Scientist: A phenylalanine sits on a helix of our target, a carboxymuconolactone decarboxylase family protein from Bacillota, and a nanobody faces it. Both chains are numbered sequentially.

The target is: MDLKTRELLTLCIISALGGAEGQVKAHVQGNVNVGNDKETLITAITHCLPYIGFPRTLNALASVNEIIPEN

The starting nanobody is: QVQLQESGGGLVQAGGSLRLSCAASERSVSHFLFGWFRQAPGREREFLAQILWLGGSAYYAESVKDRTTISRDNAKNTVYLEMNNLNADDTGIYFCAAENLLKLRPGNKYHYWGQGTQVTVSS

Predicted structure:
Amino acid sequence: MDLKTRELLTLCIISALGGAEGQVKAHVQGNVNVGNDKETLITAITHCLPYIGFPRTLNALASVNEIIPEN
Amino acid sequence: QVQLQESGGGLVQAGGSLRLSCAASERSVSHFLFGWFRQAPGREREFLAQILWLGGSAYYAESVKDRTTISRDNAKNTVYLEMNNLNADDTGIYFCAAENLLKLRPGNKYHYWGQGTQVTVSS
Repeated sequence: MDLKTRELLTLCIISALGGAEGQVKAHVQGNVNVGNDKETLITAITHCLPYIGFPRTLNALASVNEIIPEN
Repeated sequence: QVQLQESGGGLVQAGGSLRLSCAASERSVSHFLFGWFRQAPGREREFLAQILWLGGSAYYAESVKDRTTISRDNAKNTVYLEMNNLNADDTGIYFCAAENLLKLRPGNKYHYWGQGTQVTVSS
């Protein structure tokens, strides 16, 4: 498993656990560091929604936007 | 910016059904969350349902989940709300709302709102 895929999976896993906002943000930064773009992160987390529910999904998406803001 | 236009409101008999449409003006809505709200006179705006465009996952308020369906049509960039078994308490202005997930903030709500469509339930 390549580094980009491993970091993306780790972000999705930690987002699913809940109550780990600081760790979610750290893994968003980790994904940026390995070259995953924002749209990839948003799409991956969005696809988690059926399994983790809206609250955890939306919180994770907000964390992505905090670390990687649009203008 | 997305612009939203609701349609399908009007007079409906008690026990009947409604089907509202919300057309989005944005060329691509794949990263949008859509919701339906309503507001009865003298009451606060009430959440009814939301749908994540990508994948179509939906969530419903408990008070209406047994008789409400939210859906979307990719070809028309349109979100729908169906509600069955209407009663007088369902009378109000129904609003479509949207949020761009690329700009979502913690605790954030919907930033884009339609003008609303009136639904009146007669007995």

What surrounds that ring?

Colleague: It is target F54, on a helical surface with the nonpolar I42, L49, L58 and L61 and the polar T46, H47 and N65. Every structure and binding outcome here is a computational prediction, with no assay behind it.

Scientist: Is the nanobody predicted to bind better with Y59H, in CDR2?

Colleague: No, about the same, so the start remains the incumbent. The tyrosine rests against target F54. Histidine has no reliable pose, but the result suggests tyrosine itself is not essential.

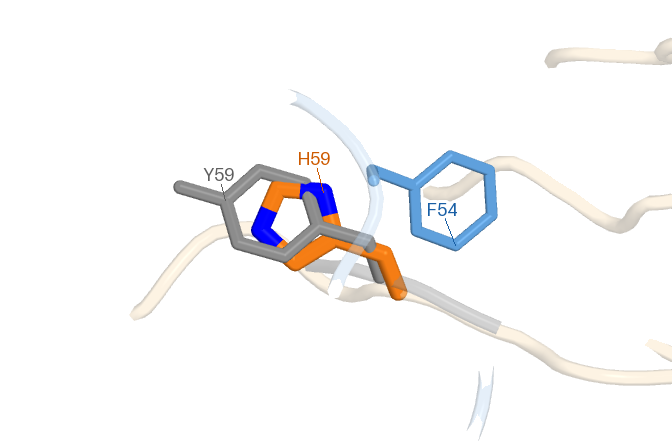
Y59H beside target F54, with the old side chain gray, the new one orange and target residues blue. In every panel, a dashed line is a polar contact in that particular model; the discussion ignores those that don't recur across predictions.

Scientist: Rank L54H, also in CDR2, against the incumbent. Which binds more strongly?

Colleague: The incumbent, by prediction. Its leucine lies against target T46 and H47. The mutant's placement is uncertain, but a polar ring may cover that patch less well.

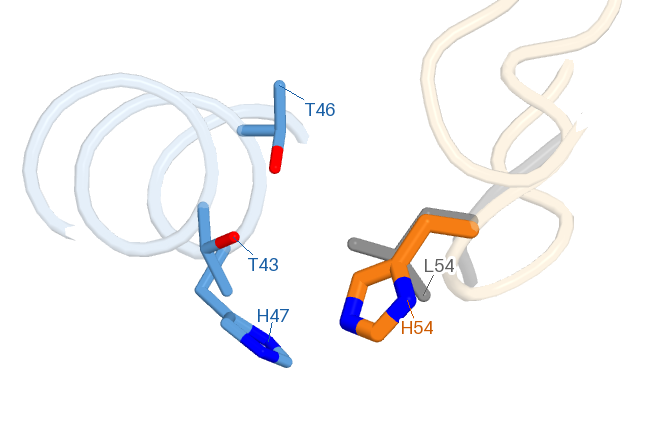
L54H with target T43, T46 and H47.

Scientist: Would binding be better or worse after L33F, in CDR1?

Colleague: Worse, the prediction says. The leucine touches target F54 and L58. Phenylalanine is also hydrophobic, so bulk or shape may be the trouble, though no dependable pose confirms it.

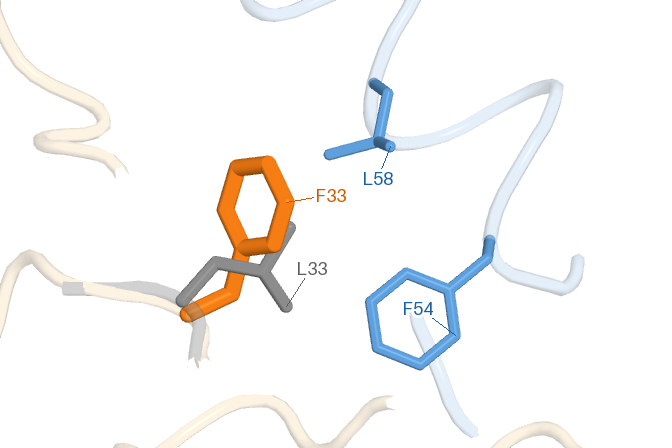
L33F with target F54 and L58.

Scientist: Does L102A, in CDR3, tighten or loosen the modelled complex?

Colleague: Neither, so it is not kept. The leucine meets target I42, and its backbone hydrogen-bonds to target K38. Alanine's pose is unresolved, but the leucine side chain seems to add little.

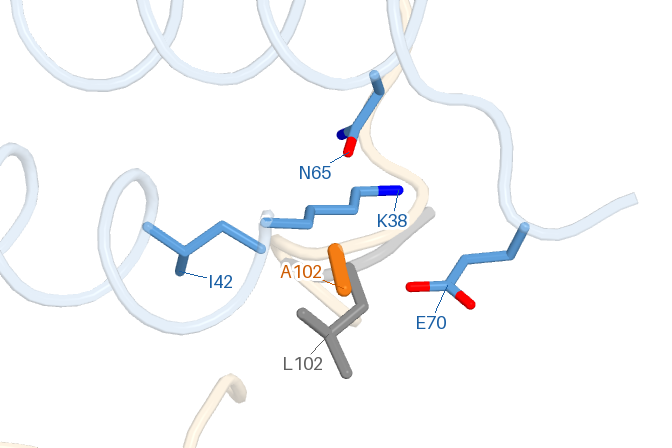
L102A with target K38, I42, N65 and E70.

Scientist: Does the nanobody bind better with L102F?

Colleague: Yes, it is predicted to, and this mutant becomes the incumbent. Phenylalanine keeps the backbone bond and the contact with target I42, and also lies against target K38, E39 and E70. Its broad ring probably covers the carbon stretches of those charged side chains. Binder H31 stops packing against target E39.

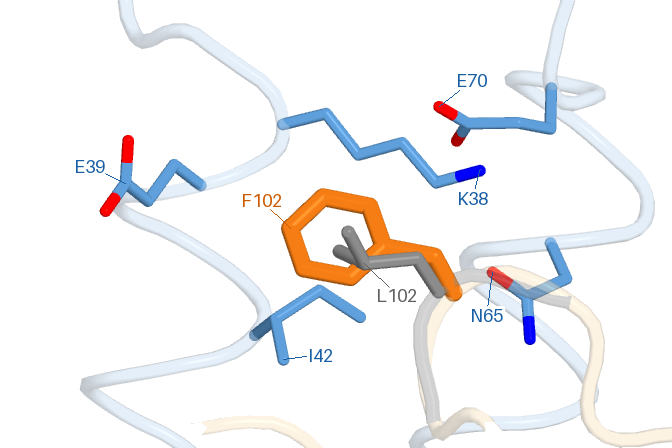
L102F with target K38, E39, I42 and E70.

Scientist: Which ranks higher, Q50N in CDR2 or the incumbent?

Colleague: The incumbent is predicted to bind more strongly. Both amides touch target F54, but binder L33 loses target L58, and binder H31 moves its hydrogen bond from target E39 to T43. The shorter side chain may shift how the nanobody sits.

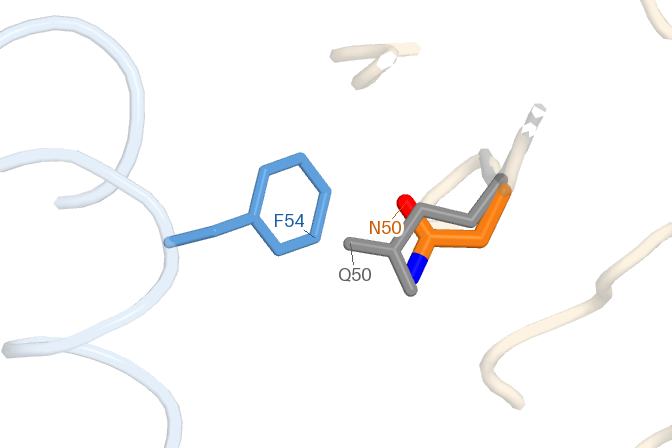
Q50N with target F54.

Scientist: After L52N, in CDR2, would the nanobody bind better or worse?

Colleague: Far worse, as computed. The leucine nestles among target T46, L49 and F54. No trustworthy pose emerges for asparagine, but burying an amide in that largely nonpolar spot is probably costly.

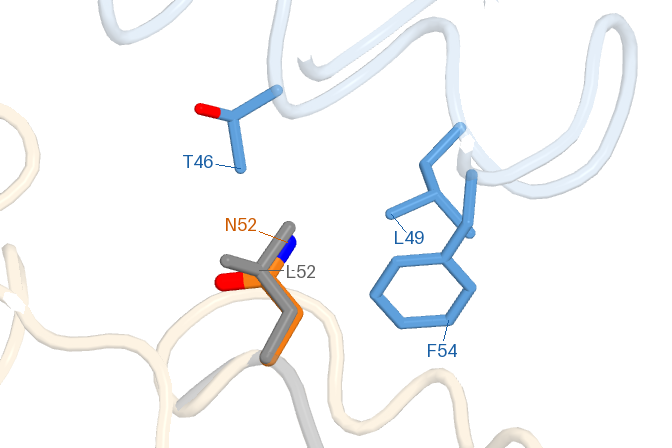
L52N, overlaid on the earlier design's pose, with target T46, L49 and F54.

Scientist: In the model, does L101K in CDR3 tighten or loosen the complex?

Colleague: It loosens the modelled complex greatly. The leucine contacts target I42 and L61, with a backbone hydrogen bond to target N65. Lysine cannot be placed with confidence, and its charge presumably suits those greasy neighbors poorly.

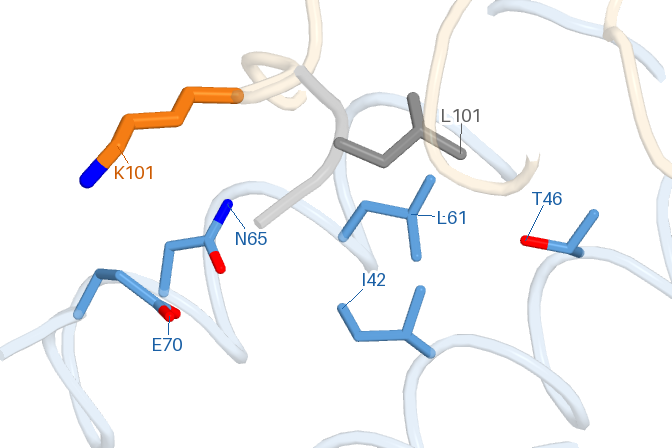
L101K, overlaid on the earlier design's pose, with target I42, L61 and N65.

Scientist: Is binding better with S57E in CDR2 and K103Y in CDR3 together?

Colleague: No, it is predicted to be worse. Glutamate keeps serine's contact with target L49 and adds target P50, but brings charge to a nonpolar patch. Tyrosine gives up lysine's contact with the acidic target E70 and only grazes target N65. Either replacement could be responsible.

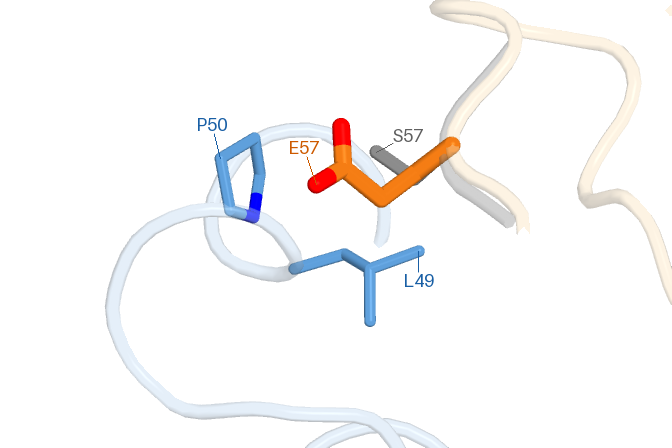
S57E with target L49 and P50.

Scientist: How does L52P rank against the incumbent?

Colleague: The incumbent is far stronger in the prediction. The mutant's pose is uncertain, but proline likely lacks leucine's reach toward target T46, L49 and F54, and may distort the backbone.

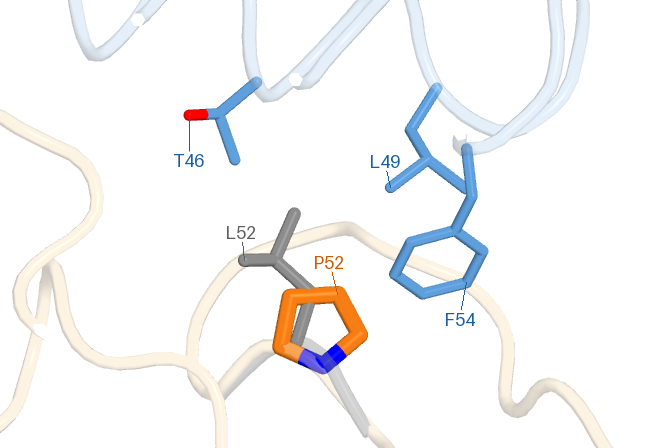
L52P, overlaid on the earlier design's pose, with target T46, L49 and F54.

Scientist: Would the nanobody bind better or worse after L101F?

Colleague: Worse, according to the model. A rigid ring may fit less well than leucine against target I42 and L61, though without a settled pose that is conjecture.

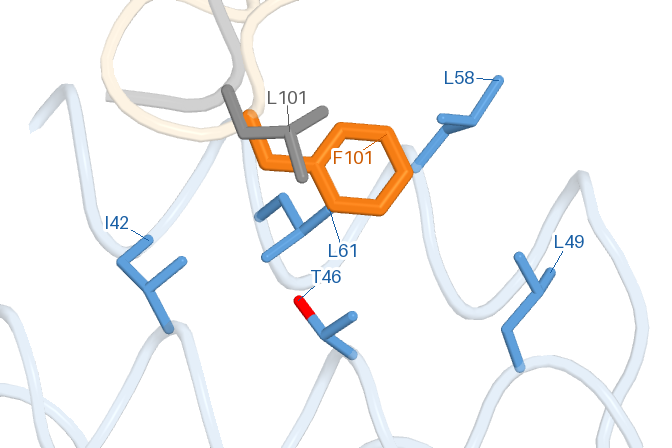
L101F with target I42, L58 and L61.

Scientist: Does L104S, in CDR3, tighten or loosen the complex?

Colleague: It loosens the predicted complex a great deal. The leucine leans on target L58, and its backbone bonds to target N65. Serine yields no reliable pose; being small and polar, it probably leaves that hydrophobic surface uncovered.

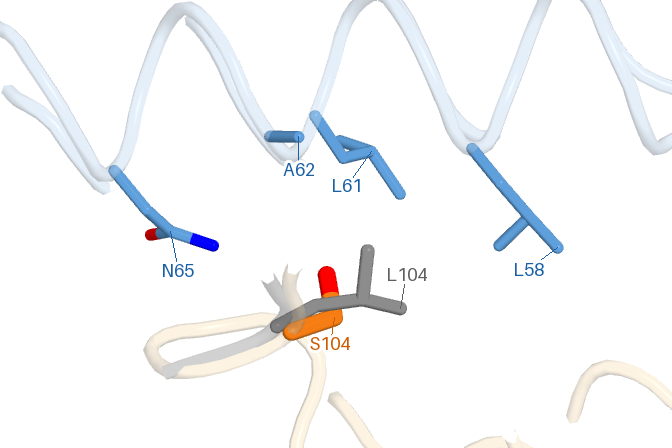
L104S with target L58, L61, A62 and N65.

Scientist: Is binding better with L101M?

Colleague: No, worse by prediction. Methionine retains target L61 and the backbone bond to target N65 but loses target I42. Binder L54 gains target T43, while binder F102 loses target E70. Hydrophobicity alone seems insufficient here.

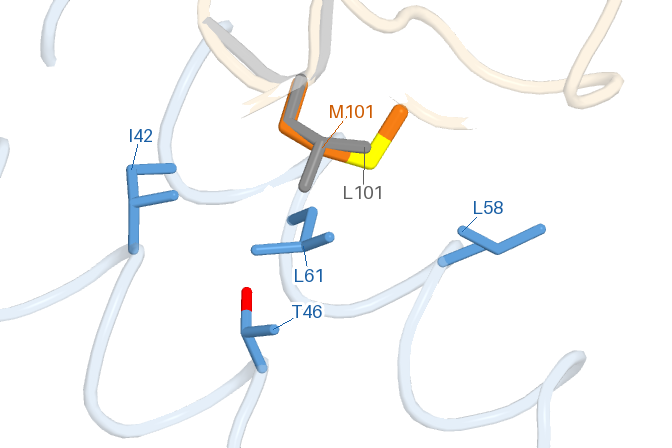
L101M with target I42, T46, L58 and L61.

Scientist: Rank G55V, in CDR2, against the incumbent. Which is stronger?

Colleague: The mutant appears stronger in the model and becomes the incumbent. Glycine makes no lasting contact, whereas valine meets target T46 and H47. That added coverage plausibly outweighs binder F102 slipping off target E70.

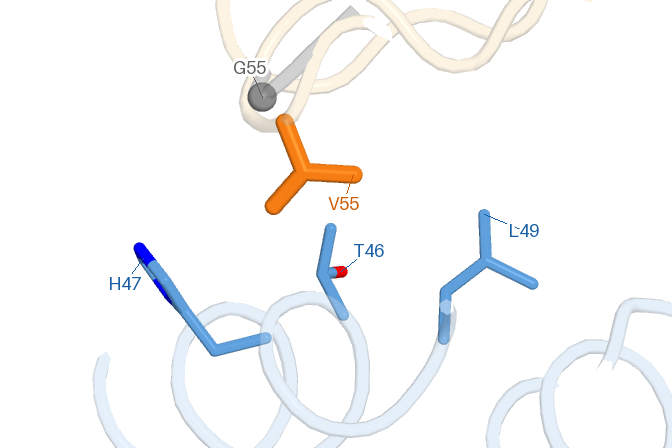
G55V with target T46, H47 and L49.

Scientist: Would binding be better or worse after L52M and S57V together?

Colleague: Far better, as predicted, and both are carried forward. Methionine touches target T46, L49 and F54, as leucine does, perhaps fitting more flexibly. Valine keeps serine's contact with target L49 and adds target P50 without glutamate's charge. Binder L104 also trades target L61 for A62. Neither replacement appears alone, so the credit cannot be divided.

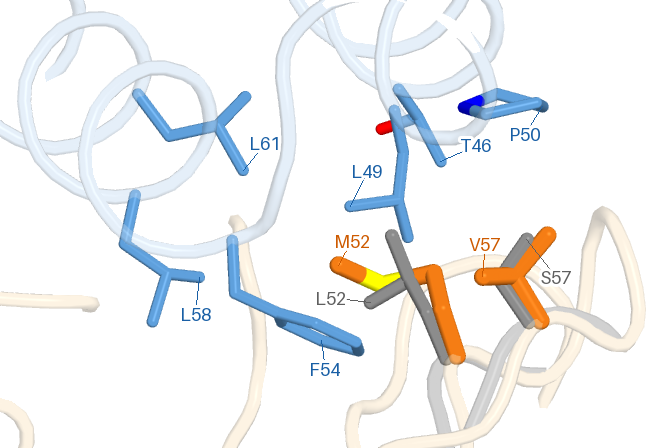
L52M and S57V with target T46, L49, P50 and F54.

Scientist: On this incumbent, does L101F tighten or loosen the complex?

Colleague: It loosens the modelled complex. The ring keeps target L61 and the backbone bond to target N65 and gains target T46 and L58, but like methionine it loses target I42. Leucine's branched shape may matter more than extra contact.

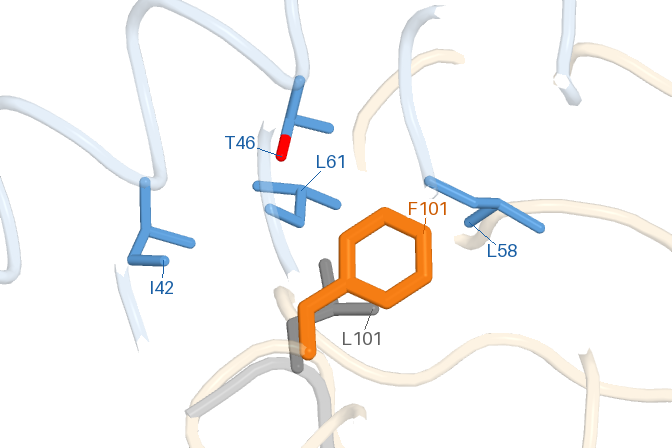
L101F with target I42, T46, L58 and L61.

Scientist: Which design is best overall?

Colleague: The one carrying L52M, G55V, S57V and L102F. It is predicted to bind far better than the start, with a confidently modelled interface.

Its sequence is: QVQLQESGGGLVQAGGSLRLSCAASERSVSHFLFGWFRQAPGREREFLAQIMWLVGVAYYAESVKDRTTISRDNAKNTVYLEMNNLNADDTGIYFCAAENLFKLRPGNKYHYWGQGTQVTVSS

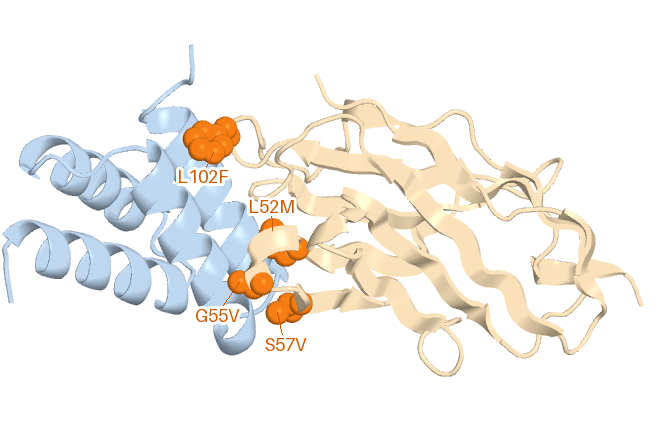
The whole final complex, target pale blue and binder pale orange, with side chains that differ from the start as orange spheres.

Scientist: So what does this target want from a binder?

Colleague: The predictions favor well-fitted nonpolar side chains along its helices. In CDR2, that means methionine or leucine at 52 against target T46, L49 and F54, and leucine at 54 and valine at 55 over target T46 and H47. Valine at 57, by target L49 and P50, is favored together with methionine at 52. Binder L33 and Q50 are best left beside target F54.

In CDR3, they favor leucine at 101 against target I42 and L61, phenylalanine at 102 across target K38, E39 and I42, and leucine at 104 on target L58 and A62, with backbone hydrogen bonds to target K38 and N65.

They disfavor polar or charged replacements at binder positions 52, 54, 101 and 104, proline at 52, a shorter amide at 50, phenylalanine at 33 or 101, and even methionine at 101.